The starting design was a helical minibinder of 83 residues, set against a DUF4406 domain-containing protein from Lachnospiraceae. It rested on a mostly helical face of the target, making contact through its own first and third helices.

Target sequence: MGKSKLVYIASPYAGDVETNVQFAKAACRYAIGQGATPVAPHLLYPQILADGIPEEREAGLRMGLRVLEACDEIWLCGGRITLGMRVELATAESFELPVRRIRKI

Starting binder sequence: SEEELEATTKAFVKLIKLGAKRFVEEGMPDEEVRAIIFKGLKDFEKKMYGESALSPENIKILESTAQEILIGARHLAELKAAR

In silico complex, binder last:
């Protein structure tokens, strides 16, 4: 009996933050229903760190990178892949992580 | 086409991340690397989406993305140096 996959949830955040947060929560719920363990740093670190404080923004970005490195997969969630999601994808590929595309939740 | 746009964007992101990593490895100050990344992002977005990509809201997104690329480049450079 093995552990569930630890899955990095990549989805839009910038722009309409409130709508994007609700979408990210739905993406995490979808992953749970698929038997995965989701992690979404963009849901977590903005609640803990202030993006307007440069040192805290950098810390959050480094923590997100550490989380991504520890994940089994990255899931690109949403109708389009934003530039920020593309940057995360390129990083995930440098860690040789499998990629899954989830267009609709 | 959407496929061509996606491929072009993927190639651009790879190139800018590679360039950022090289500048970091060469010791360029973070401020300078971030500015180069930011200019590259602006030029790319304007080319692909026109002047509307330079709205104040999008500029903030590009600044945030430039910071993300810089921090990722430093992280990868640190990992390589540790091997």

Helix 1 lay along the target's R86, V87 and A90, with a salt bridge to E93. Helix 3 ran from the target's R57 across L61 and L65 to F95. All structures and binding effects described here were computed, and none was measured. Each mutant was built on the current lead and compared with it.

## Mutant 1: E78K

The binder's E78, on helix 3, formed a salt bridge with the target's R62, and E78K reversed its charge. Predicted binding was about the same, so the starting design remained the current lead. K78 found no lasting partner, while the binder's L76 picked up the target's S94. The salt bridge apparently contributed little.

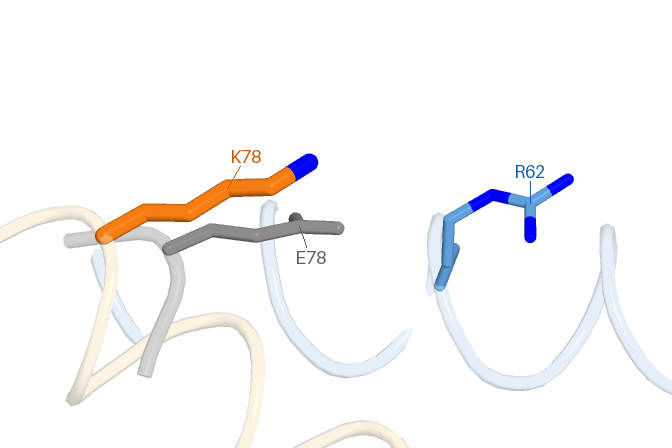
E78K is shown near the target's R62, with the old side chain in gray, the new one in orange and target residues in blue. The close-ups each come from a single predicted structure, whose polar contacts are dashed; the text follows the consensus of the predictions, so the two can differ.

## Mutant 2: K17V

On helix 1, K17 lay against the target's A90 and hydrogen-bonded to T91. With K17V, computed binding went up, and this became the current lead.

V17 kept the A90 contact without the hydrogen bond. Elsewhere, the binder's L79 reached the target's F95, while I61 and Q67 lost their contacts. A compact nonpolar side chain probably suited the surface around A90 better than lysine, whose charge is costly to shield from water.

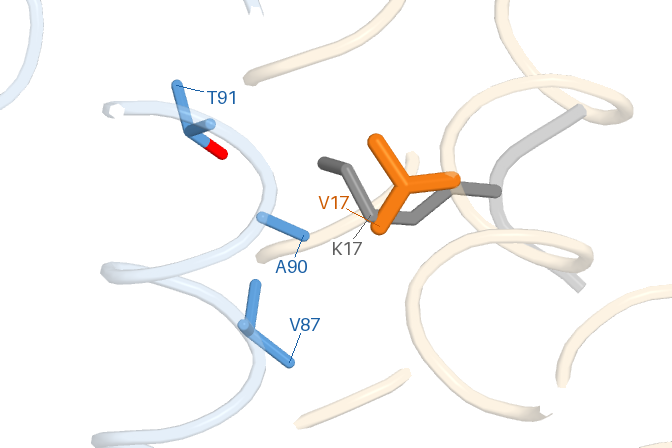
K17V is shown with the target's V87, A90 and T91.

## Mutant 3: E6D, S64T, E78D

These replacements altered the binder's polar links to three target arginines: E6 was paired with R86, S64 hydrogen-bonded to R57, and E78 was paired with R62. The mutant came out behind in the prediction and was dropped.

The binder adopted a different pose. D6 now touched the target's I81 and paired with R101 and R103, T64 only grazed L61, and D78 had no stable contact. Individually conservative changes had together displaced the binder, though none could be singled out as the cause.

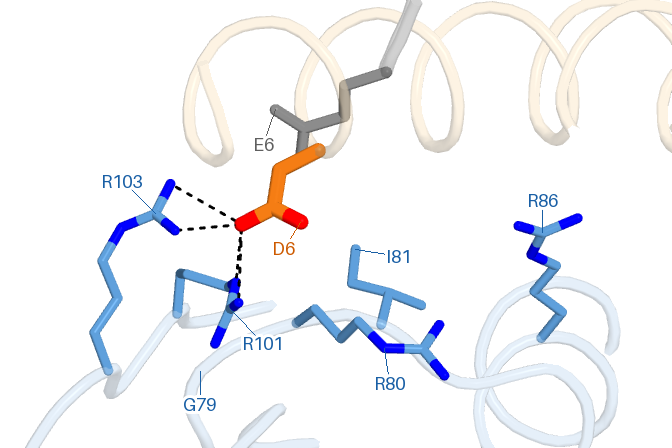
E6D is shown among the target's I81, R86, R101 and R103.

## Mutant 4: I71Y

I71 of helix 3 nestled against the target's E58, L61 and R62. I71Y put an aromatic ring there, and predicted binding was much weaker, so the current lead stood.

Y71 still touched E58 and L61 but not R62, and the binder's E78 also lost its bridge to R62. The long, rigid side chain may have fitted poorly where the two helices met.

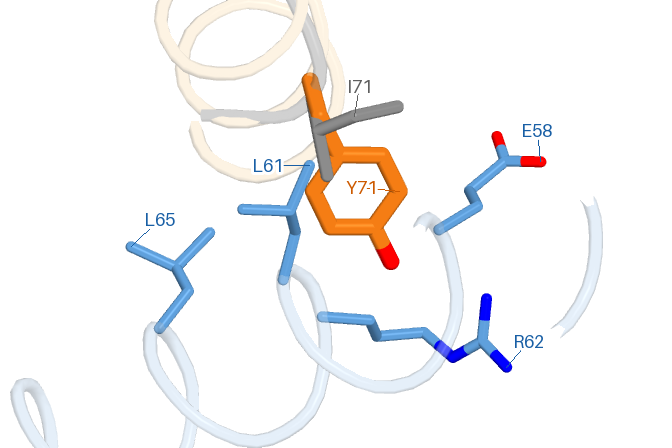
I71Y is shown beside the target's E58, L61, R62 and L65.

## Mutant 5: H75Y

The binder's H75 rested on the target's L65 and hydrogen-bonded to E69. The H75Y mutant was superior by the score and took over as the current lead.

Y75 preserved both interactions and also reached the target's F95, although the binder's K10 lost its salt bridge to E93. Tyrosine plausibly suited this mixed site because its ring could cover nonpolar side chains while its hydroxyl served the neighboring carboxylate.

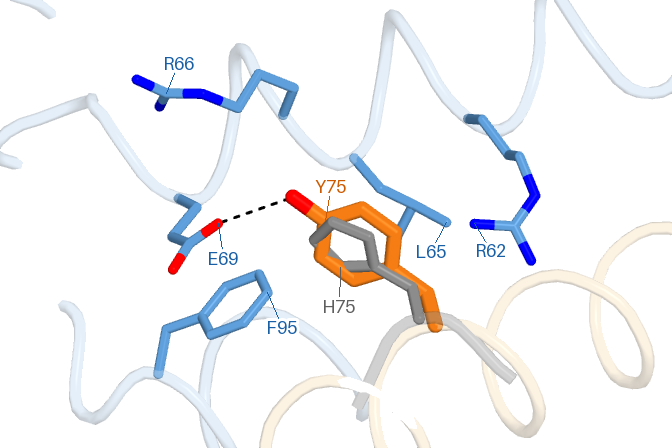
H75Y is shown with the target's L65, E69 and F95.

## Mutant 6: K10I, S64T, Y75F

In the current lead, K10 leaned on the target's R86, S64 hydrogen-bonded to R57, and Y75 engaged L65, F95 and E69. Replacing all three sent computed binding sharply down, and the mutant was discarded.

I10 touched the target's L89, and T64 had no persistent partner. F75 contacted L65 and R66, without F95 or the bond to E69. The binder's V13 also left V87, while E6 reached I81, R101 and R103. Losing the tyrosine hydroxyl was a plausible contributor, but its effect was not isolated.

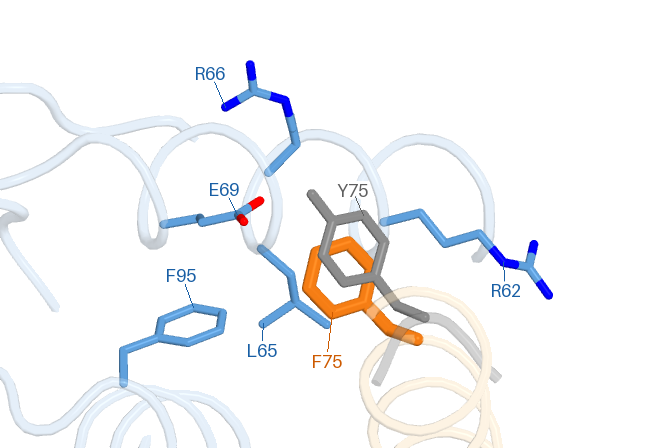
Y75F is shown near the target's L65, R66, E69 and F95.

## Mutant 7: L62F, R74F, Y75R

The binder's L62 and R74 only brushed the target's L83 and R62, respectively, whereas Y75 sat on L65 and F95 and bonded to E69. This combination came out far behind in the prediction and was not kept.

F62 settled against L83, F74 made no regular contact, and R75 retained L65 and F95 while forming a salt bridge with E69. However, the pose shifted, and the binder's S64 and E78 lost their links to R57 and R62. The new charge pair evidently did not make up for the other changes.

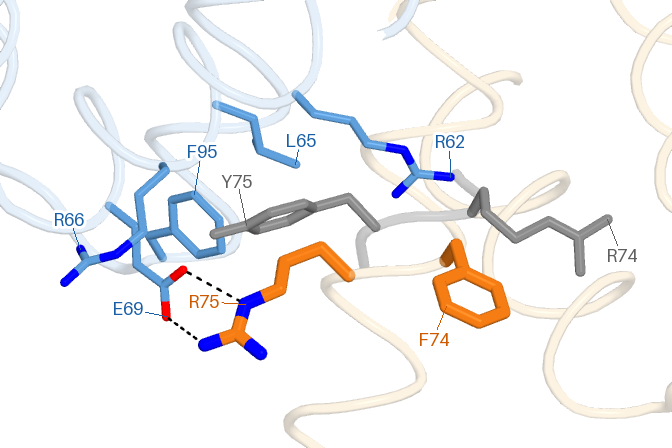
Y75R and R74F are shown with the target's R62, L65, E69 and F95.

## Mutant 8: I69P

I69, within helix 3, sat against the target's V87. I69P was markedly inferior by the score and was rejected.

P69 still touched V87, and the only contact lost was a salt bridge from the binder's K14 to the target's E93. The likelier problem was the backbone: proline lacks the amide hydrogen needed for helical hydrogen bonding and could have strained this helix.

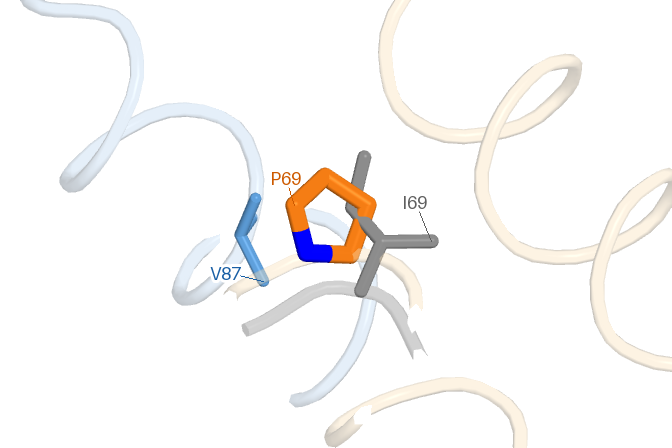
I69P is shown against the target's V87.

## Mutant 9: E78D

E78D, now on its own, shortened the binder acid that paired with the target's R62. Computed binding hardly moved, and the current lead stayed. D78 maintained the salt bridge. Together with the lysine result, this suggested a tolerant position and pointed away from E78D as the sole cause of mutant 3's decline.

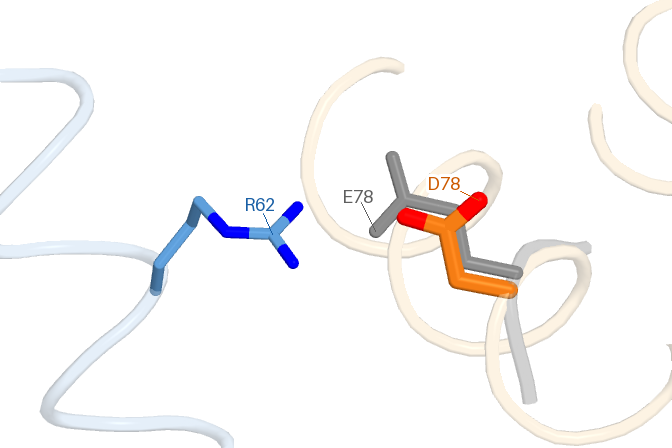
E78D is shown next to the target's R62.

## Mutant 10: R74L

The binder's R74 sat at the margin of the interface, just skimming the target's R62. Predicted binding was stronger with R74L, which became the current lead.

L74 made equally little contact with R62, so the contacts did not explain the gain. Removing a positive charge near a target arginine may have relieved repulsion.

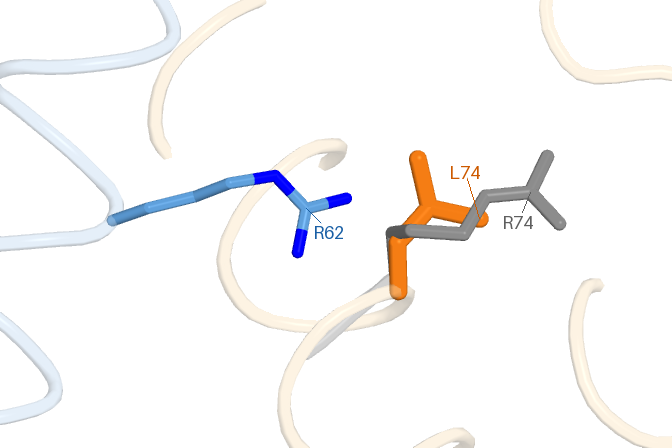
R74L is shown near the target's R62.

## Mutant 11: I71V

I71V trimmed a carbon from the binder side chain lying on the target's E58 and L61. The mutant finished level in the prediction, and isoleucine was retained. V71 touched the same residues, suggesting that a small branched side chain was sufficient where tyrosine had been a poor fit.

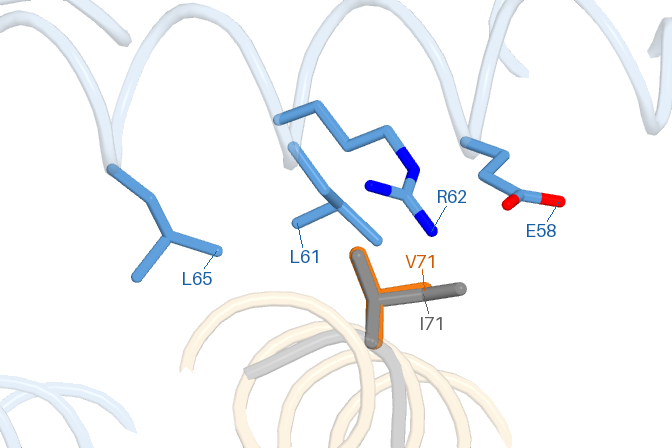
I71V is shown with the target's E58, L61, R62 and L65.

## Mutant 12: S64Y, I71W, G72I

All three replacements added bulk to helix 3. Beforehand, S64 hydrogen-bonded to the target's R57, I71 covered E58 and L61, and G72 scarcely met L65. Computed binding went down, leaving the current lead in place.

Y64 lay on R57, kept a backbone hydrogen bond to it and bonded to the target's D51. W71 spread over R57, E58 and L61, and I72 contacted L65 and T91. The binder's K10 and E68 gained salt bridges, but E68 left V87 and L76 left S94. Crowding could explain why the added contacts did not pay off, as with tyrosine at 71, though the blame could not be divided.

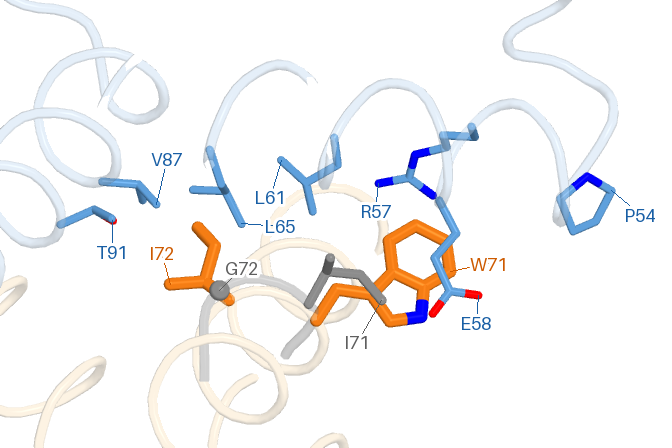
I71W and G72I are shown with the target's R57, E58, L61, L65 and T91.

## Mutant 13: Y75L

By this point the binder's Y75 touched the target's L65, R66 and F95 and hydrogen-bonded to E69. Y75L made predicted binding far weaker and was dropped.

Of those partners, L75 kept only L65. The binder's S64 also lost its backbone bond to R57, while I71 regained R62. This single replacement suggested that hydrophobicity alone was insufficient, and that tyrosine's reach and polar tip mattered.

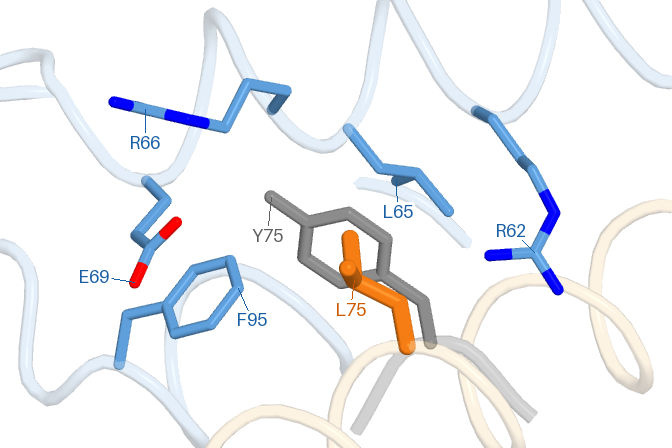
Y75L is shown among the target's L65, R66, E69 and F95.

## Mutant 14: L62F, E68Q, L79Y

The binder's L62 had minimal contact with the target's L83. E68 lay on L61 and V87, close to the like-charged E88, and L79 rested on E69 and F95. The mutant was comparable by the score, so none of these replacements was carried forward.

F62 packed against L83, Q68 kept its packing and hydrogen-bonded to the backbone of the target's G84, and Y79 kept leucine's partners. The binder's I71 and L76 also picked up R62 and T91. These apparent gains were either small or offset by costs that the contacts did not reveal.

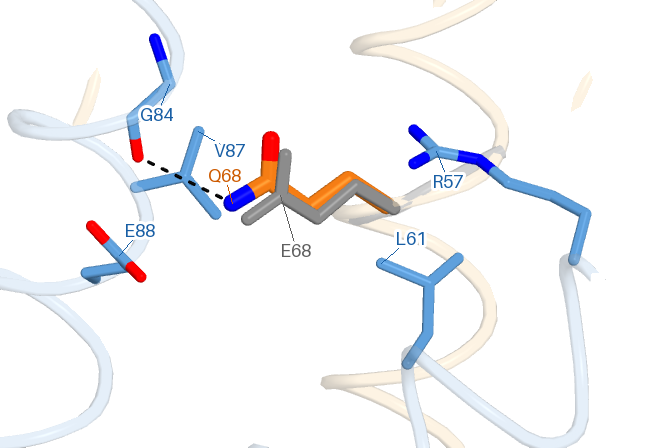
E68Q is shown with the target's L61, G84, V87 and E88.

## Mutant 15: V13I

V13 on helix 1 touched the target's R86 and V87. V13I left predicted binding essentially unchanged, and the current lead kept valine. I13 additionally reached L83, so there seemed to be room for the extra carbon but little benefit from it alone.

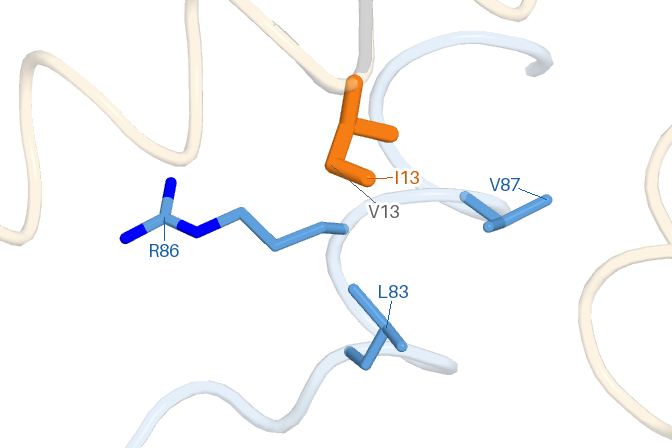
V13I is shown against the target's L83, R86 and V87.

## Mutant 16: S64D

S64D placed an acid where the binder's serine had hydrogen-bonded to the target's R57. It came out neither ahead nor behind in the prediction and was not adopted. D64 kept the backbone bond and lay against R57, but formed no salt bridge, which may be why the opposite charge brought no advantage.

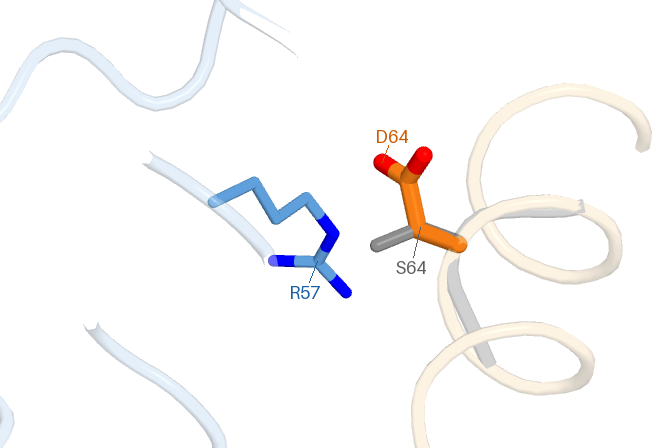
S64D is shown beside the target's R57.

## Mutant 17: E6Q, V13I, G72A

The binder's E6 formed a salt bridge with the target's R86, V13 touched R86 and V87, and G72 made only glancing contact with L65. With all three replaced, computed binding went up, and the mutant became the current lead.

Q6 hydrogen-bonded to R86, I13 added L83, and A72 lightly touched L65, V87 and T91. The binder's K10 gained L89 and a bridge to E93. E68 paired with R57 and left V87 and the like-charged E88, while T65 lost L83. Since V13I alone had been neutral, the gain probably involved the other replacements or their combination. Alanine may have steadied the helix while adding little bulk.

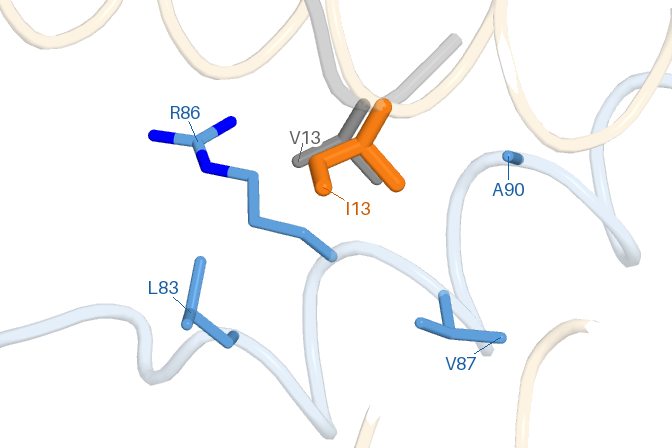
V13I is shown with the target's L83, R86, V87 and A90.

## The final design and what the target favored

Mutant 17 was the best design overall, carrying E6Q, V13I, K17V, G72A, R74L and H75Y. Its predicted binding was much stronger than that of the start, and its interface was modelled with confidence.

Final binder sequence: SEEELQATTKAFIKLIVLGAKRFVEEGMPDEEVRAIIFKGLKDFEKKMYGESALSPENIKILESTAQEILIAALYLAELKAAR

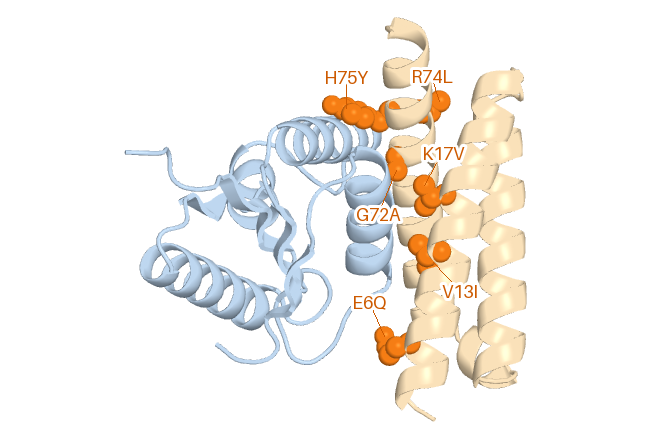
The final complex is shown with the target in pale blue, the binder in pale orange and the side chains that differ from the start as orange spheres.

The predictions favored tyrosine at binder position 75, spanning the target's L65 and F95 and bonding to E69, with L76 and L79 adding nonpolar cover around F95. They also favored compact aliphatic side chains: valine at 17 against A90, valine or isoleucine at 13 against R86 and V87, and either of these at 71 against E58 and L61. Leucine was preferred to arginine at 74, near the target's R62, and alanine at 72 was part of the best combination.

Polar links from binder positions 6 to R86, 10 and 14 to E93, and 64 and 68 to R57 completed the modelled interface, while the charge at 78 mattered little. The predictions argued against proline at 69, a large aromatic at 71, simultaneous bulk at 64, 71 and 72, and giving up the tyrosine at 75.